Designing a minibinder against RusA

How can a small protein cover a surface that mixes aromatic rings and prolines with polar and charged side chains? This site on the crossover junction endodeoxyribonuclease RusA presents that mixture across helix, strand and loop, and the binder has 74 residues with which to match it.

Target sequence: MTLMLTLPWPPAGLSPNARTHWAKLAKLKRQYREACAWTATSQGARPVKADTLHLTLTFVPPTRRQYDLDNALARMKAGLDGLADVLRVDDSRWSLTIRKAPEGEVGGMVRVEVTP

Starting binder: EPKIRLTAMLFMNTLVIVDPNGKPQFLPVDLKENSSETVTFTDSKGREAEITVTRKDGKVTATASGKHEVDLKQ

Backbone model:
Amino acid sequence: MTLMLTLPWPPAGLSPNARTHWAKLAKLKRQYREACAWTATSQGARPVKADTLHLTLTFVPPTRRQYDLDNALARMKAGLDGLADVLRVDDSRWSLTIRKAPEGEVGGMVRVEVTP
Amino acid sequence: EPKIRLTAMLFMNTLVIVDPNGKPQFLPVDLKENSSETVTFTDSKGREAEITVTRKDGKVTATASGKHEVDLKQ
């Protein structure tokens, strides 16, 4: 069963390049993890009975400013941990496709398609 | 008549709001200490509400207009 979710955009402070103070970084990771878990559950995400999952992540940026897709994925790590908490399939069992939304589309969100 | 329940979470400068039958909406807010912001929300059935979010003494609360009520996740 394919599950379609929308998650909050990963905050810039979670970037590996952001040099965020360790206490603020820990708080931000916890907040983003919780926000992604809450948002997923609110959309009907529940534990999935599957050995592995494929996740397709479509990044829809908040502005037209350029950004690196690999950096955006790194910023999402805590949020994906939150999604794993809800789906109950360890992220070591995931495969990923990442892509940018079509040129010019803005929204400040990440669309996630979960395929068992 | 029972009120229409919404759930919400404030994450950074975004108010995430869901009715039980709809996709989440991501509404920008810039909520400073000792201030309130009001945003318009249209639920999954096309019904409008004004959501007022207030920050005071580090606490965030939310209220909805009319036939809606909002439960803000702390």

Every verdict on binding here comes from a predicted score for the interface, and the structures too are computed, not measured.

Each candidate makes one or two swaps in the working design, the best binder so far, and is compared with it. Swaps carry forward only when a candidate becomes the working design.

1. Problem: What does P24T+K73I do to the starting binder? Solution: The modelled interface deteriorates. Binder K73, in a loop, forms a salt bridge with target E34 and lies against target W38; isoleucine keeps only the tryptophan contact. Binder M9 also loses target E34, although binder T7 gains target W38. On strand 3, binder position 24 meets target Q43 with either side chain. The lost charge pair is a plausible cost, but the swaps are not separated here.

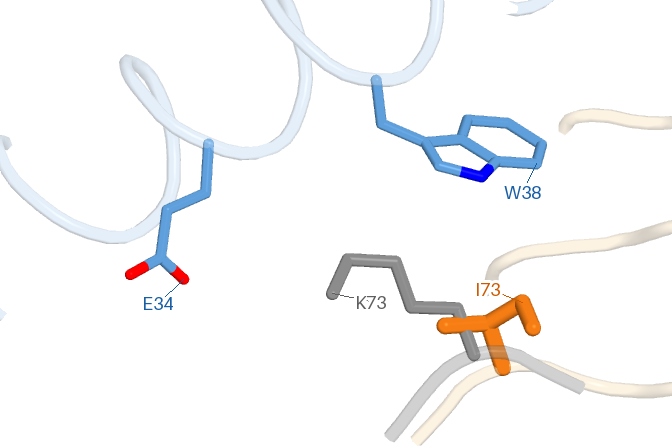
K73I beside target E34 and W38, with the old side chain in gray, the new one in orange and target residues in blue. Throughout, dashed lines are the polar contacts of just the one model drawn; only those that persist from model to model count as bonds in the text.

2. Problem: How does F11M fare? Solution: It is predicted to impair binding. From strand 1, binder F11 reaches target P8, P11, Q31, Y32 and A35. Methionine gives up target P11 and Q31, and new contacts from binder F26 to target T39 and M109 do not compensate. A broad ring probably fills this space between loop and helix better than a slender chain.

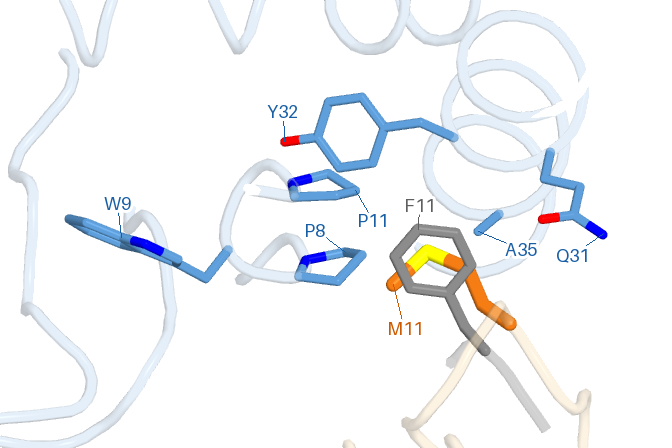
F11M among target P8, W9, P11, Q31, Y32 and A35.

3. Problem: What follows from V18A+F26A? Solution: This candidate is far inferior by the score and cannot be placed reliably on the target. In the working design, binder V18 on strand 2 rests on target W38 and S42, while binder F26 on strand 3 covers target T6, L7 and P8. Trimming both to methyl groups likely removes too much nonpolar surface, though the share of each is unknown.

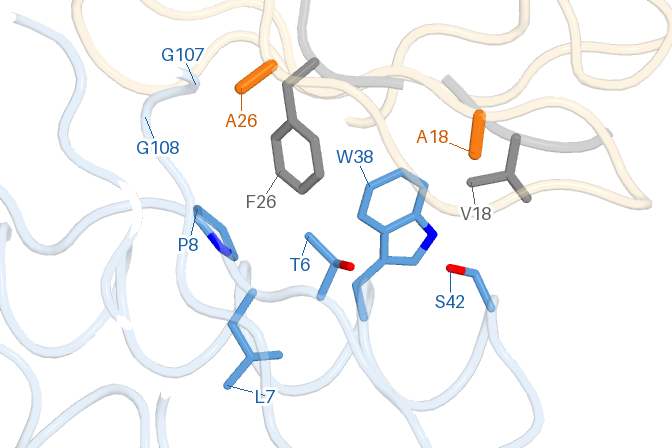
V18A+F26A with target T6, L7, P8, W38 and S42.

4. Problem: What happens with K73I alone? Solution: The modelled interface deteriorates sharply, and no dependable bound arrangement emerges. Isoleucine has neither the reach nor the charge that pairs lysine with target E34, which may account for some of the damage. The contacts do not explain why the same swap costs less alongside P24T.

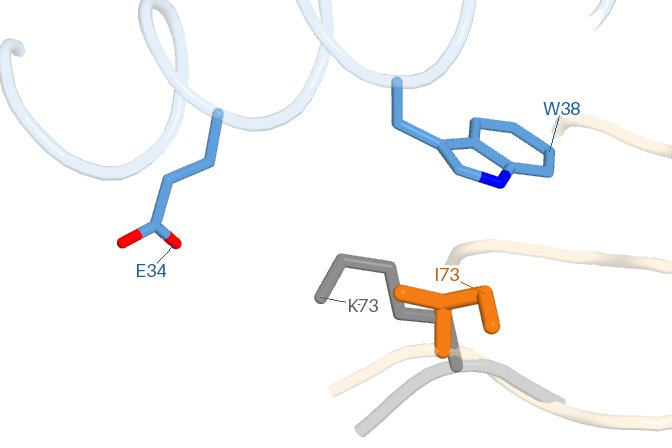
K73I shown with target E34 and W38.

5. Problem: How does K73T compare with the working design? Solution: It is inferior by the score. Threonine makes no lasting contact with the target, so this position lets go of target E34 and W38, and binder M9 again loses target E34. Binder T7, V18 and P24 pick up target W38, Q43 and T6 respectively, without making up the difference. A short polar group seems a poor substitute for a long, charged one.

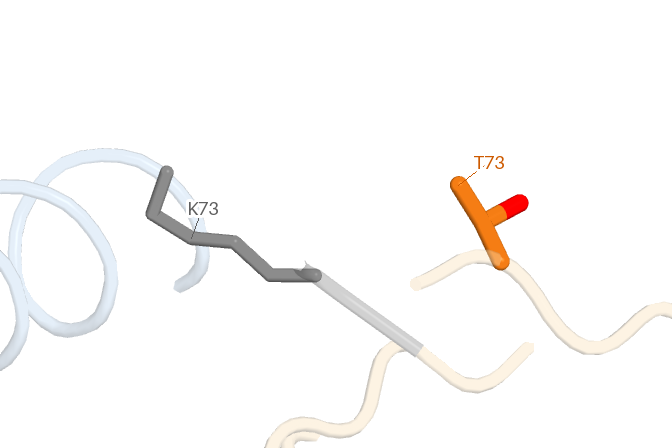
K73T with the old binder laid onto the new pose and no target residue near enough to draw.

6. Problem: What is the effect of F26W? Solution: It is predicted to impair binding severely. Where phenylalanine spans target T6, L7 and P8, tryptophan retains only T6. Farther away, binder M9 loses target E34, binder V18 loses target W38, and the salt bridge from binder K73 breaks. These scattered losses suggest that the larger ring fits poorly and shifts the binder.

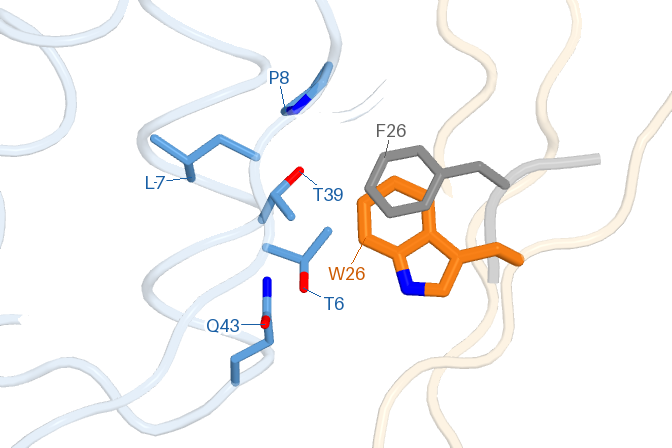
F26W near target T6, L7, P8, T39 and Q43.

7. Problem: Where does V16I rank? Solution: The modelled interface improves, and this candidate becomes the working design. On strand 2, binder V16 touches only target W38, whereas isoleucine reaches target P8 as well. The extra carbon appears to fill a gap between these nonpolar groups while preserving the branched shape that suits a strand.

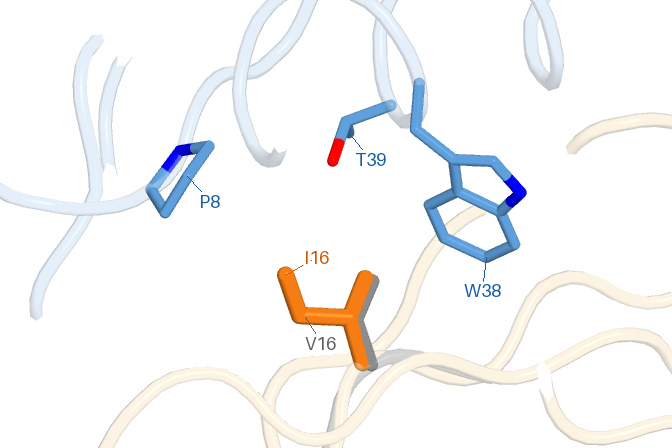
V16I with target P8, W38 and T39.

8. Problem: With binder I16 in place, what does T7V+F26W do? Solution: The result is far inferior by the score. On strand 1, binder T7 only grazes target W38 and S42, and valine settles against W38. Tryptophan keeps target T6, L7 and P8 but loses M109, which binder F26 reaches in the working design. Binder M12, I16 and V18 lose target L28, P8 and W38 respectively. Given candidate 6, F26W is the likelier cause.

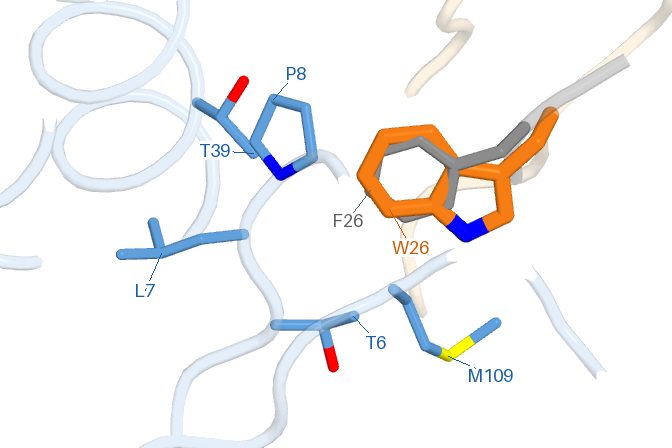
F26W alongside target T6, L7, P8, T39 and M109.

9. Problem: What comes of M9A+F26G? Solution: Predicted binding is greatly impaired, and the binder's placement becomes uncertain. Binder M9 on strand 1 ordinarily lies across target E34, A35 and W38, and binder F26 covers target T6, L7, P8 and M109. Both swaps strip away packing surface, and glycine may also loosen the strand. Their effects cannot be told apart here.

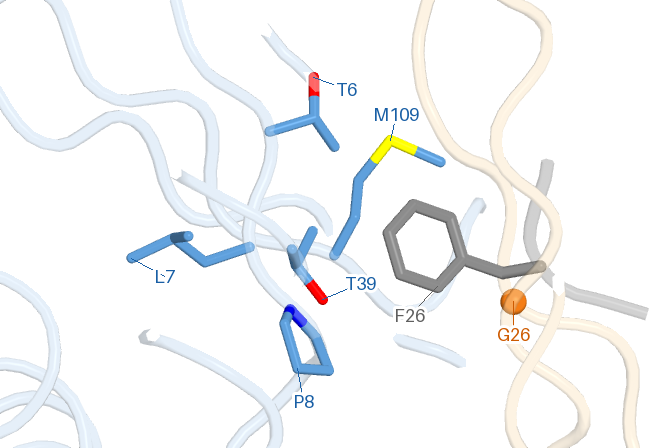
F26G with target T6, L7, P8, T39 and M109.

10. Problem: How does the interface respond to T7R+P24V? Solution: The pair is predicted to improve binding, and both swaps join I16 in the working design. Where threonine merely brushes target W38 and S42, arginine lies against both and forms a hydrogen bond to S42. Valine keeps the contacts that proline now makes with target T6 and Q43, and may suit a strand better because it restores a backbone NH. Neither swap is tested alone, so the credit stays with the pair.

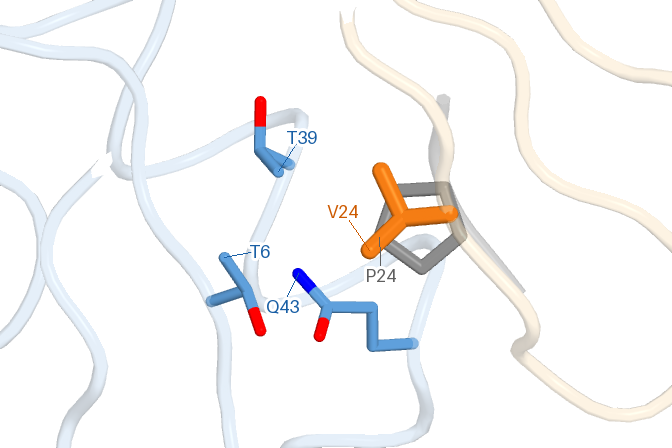
P24V beside target T6, T39 and Q43.

11. Problem: What does F11Y+K73V change? Solution: The modelled interface deteriorates. Tyrosine holds target P8, Q31, Y32 and A35 but loses target P11, perhaps because its hydroxyl displaces the ring. In this working design, binder K73 touches only target W38, as does valine, so a broken salt bridge is not the explanation. Either swap could contribute.

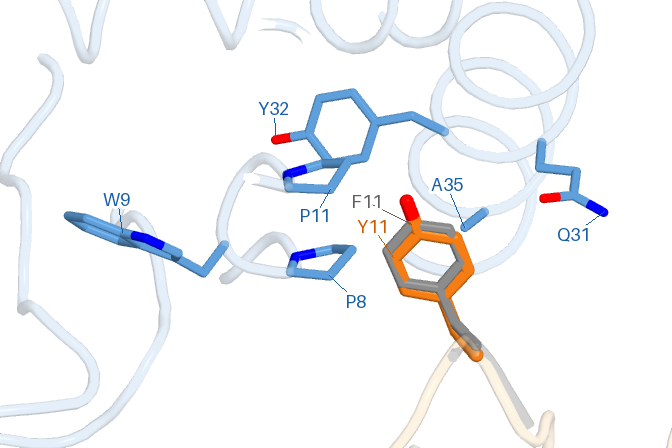
F11Y among target P8, W9, P11, Q31, Y32 and A35.

12. Problem: How does A8L+M9E perform? Solution: By the score, it is far inferior. Binder position 8 skims target W38 before and after. Glutamate keeps methionine's current partners, target A35 and W38, while binder F11 loses target P8 and binder F26 gains target T39. These changes hardly explain so large a drop. Placing a negative charge on a nonpolar patch near target E34 is a likely cost, though A8L may also play a part.

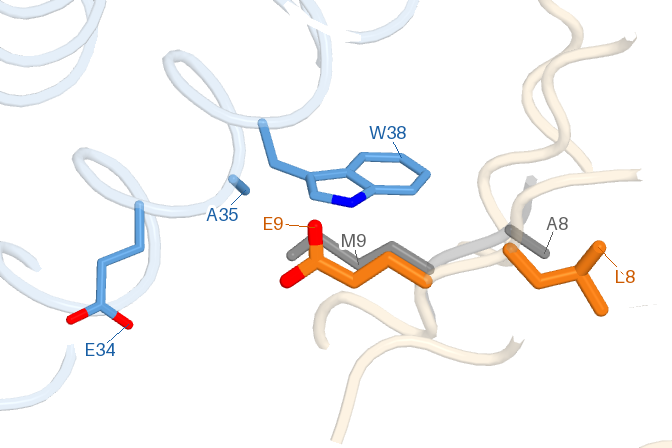
A8L+M9E next to target E34, A35 and W38.

13. Problem: What is the outcome of M9I+F26K? Solution: The modelled interface deteriorates greatly. Isoleucine keeps target W38 but loses A35, and binder I16 parts from target W38. Lysine trades the ring's packing against target T6, L7, P8 and M109 for hydrogen bonds to the backbone of target G107 and G108. Such polar contacts compete with water and apparently cannot repay the combined loss of packing.

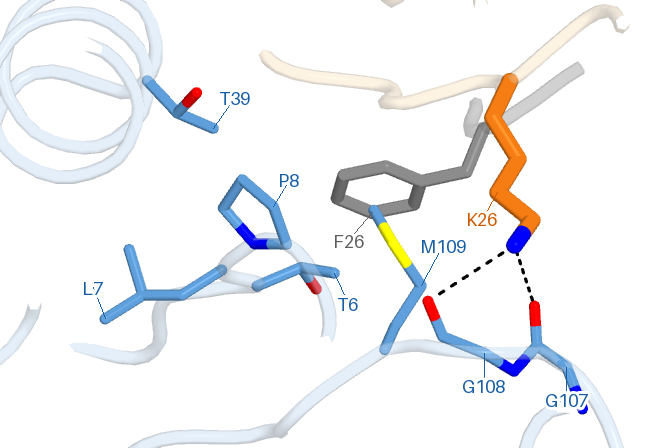
F26K with target T6, L7, P8, G107, G108 and M109.

14. Problem: What does V60I do? Solution: The modelled interface holds about level, and the working design keeps valine. Binder position 60 lies on strand 6, where neither side chain makes sustained contact with the target. The same added carbon as in V16I presumably has no target surface to cover here.

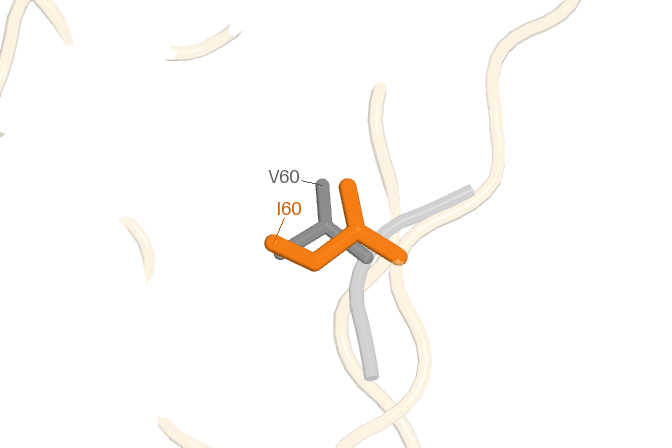
V60I, with no target residue close enough to be shown.

15. Problem: How does R7L compare? Solution: Predicted binding is essentially unchanged, and arginine stays. Leucine still lies against target W38 and S42 but cannot make the hydrogen bond. Elsewhere, binder K73 regains contact with target E34 and binder F11 loses target P8. The tie suggests that packing matters more at binder position 7 than charge or the hydrogen bond.

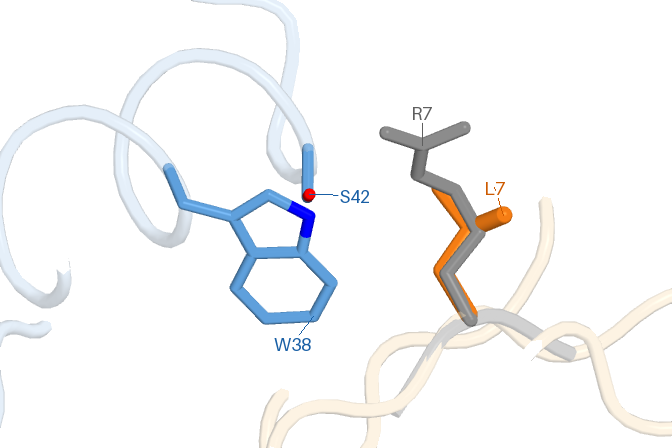
R7L beside target W38 and S42.

16. Problem: What results from M9V? Solution: It is predicted to impair binding. Binder M9 spans target A35 and W38, while valine reaches only W38, as isoleucine does in candidate 13. A long, unbranched side chain seems better able to extend past the tryptophan to the helix surface.

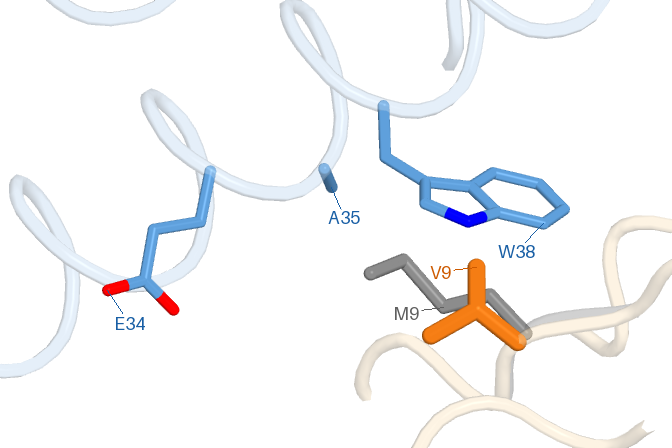
M9V with target E34, A35 and W38.

The best design overall is candidate 10, which carries T7R+V16I+P24V. It is far superior to the start by the score, and its interface is predicted with confidence.

Final binder: EPKIRLRAMLFMNTLIIVDPNGKVQFLPVDLKENSSETVTFTDSKGREAEITVTRKDGKVTATASGKHEVDLKQ

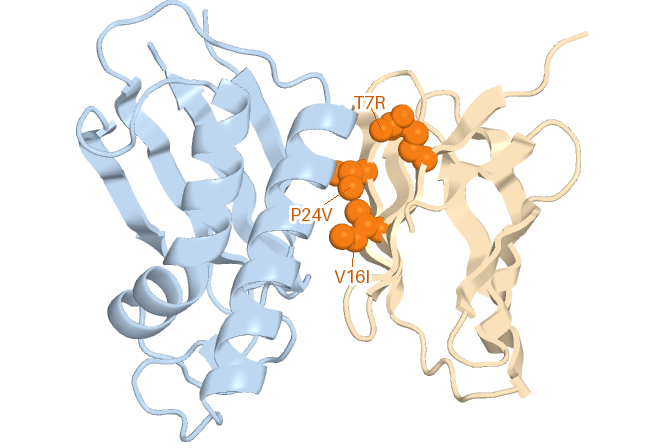
The whole final complex, with the target in pale blue, the binder in pale orange and the side chains of T7R+V16I+P24V as orange spheres.

The predictions favor a largely nonpolar sheet face fitted around target W38 and P8. Binder F11 spans the target surface from P8 and P11 to Q31, Y32 and A35, and binder F26 covers target T6, L7, P8 and M109. Phenylalanine is preferred at both. Binder position 9 favors methionine's reach to target A35 and W38, and position 16 favors isoleucine, which bridges target P8 and W38.

Around this core, the best-ranked design has valine at binder positions 18 and 24, near target Q43, though both positions are varied only in paired swaps. Binder position 7 accepts arginine or leucine against target W38 and S42. Lysine is favored at binder position 73, even though its salt bridge to target E34 is absent from the final model.

The predictions argue against enlarging binder F26, replacing the ring of binder F11 with methionine, or putting short, branched residues at binder positions 9 and 73. On the less direct evidence of paired swaps, they also disfavor tiny or charged side chains at binder positions 9 and 26.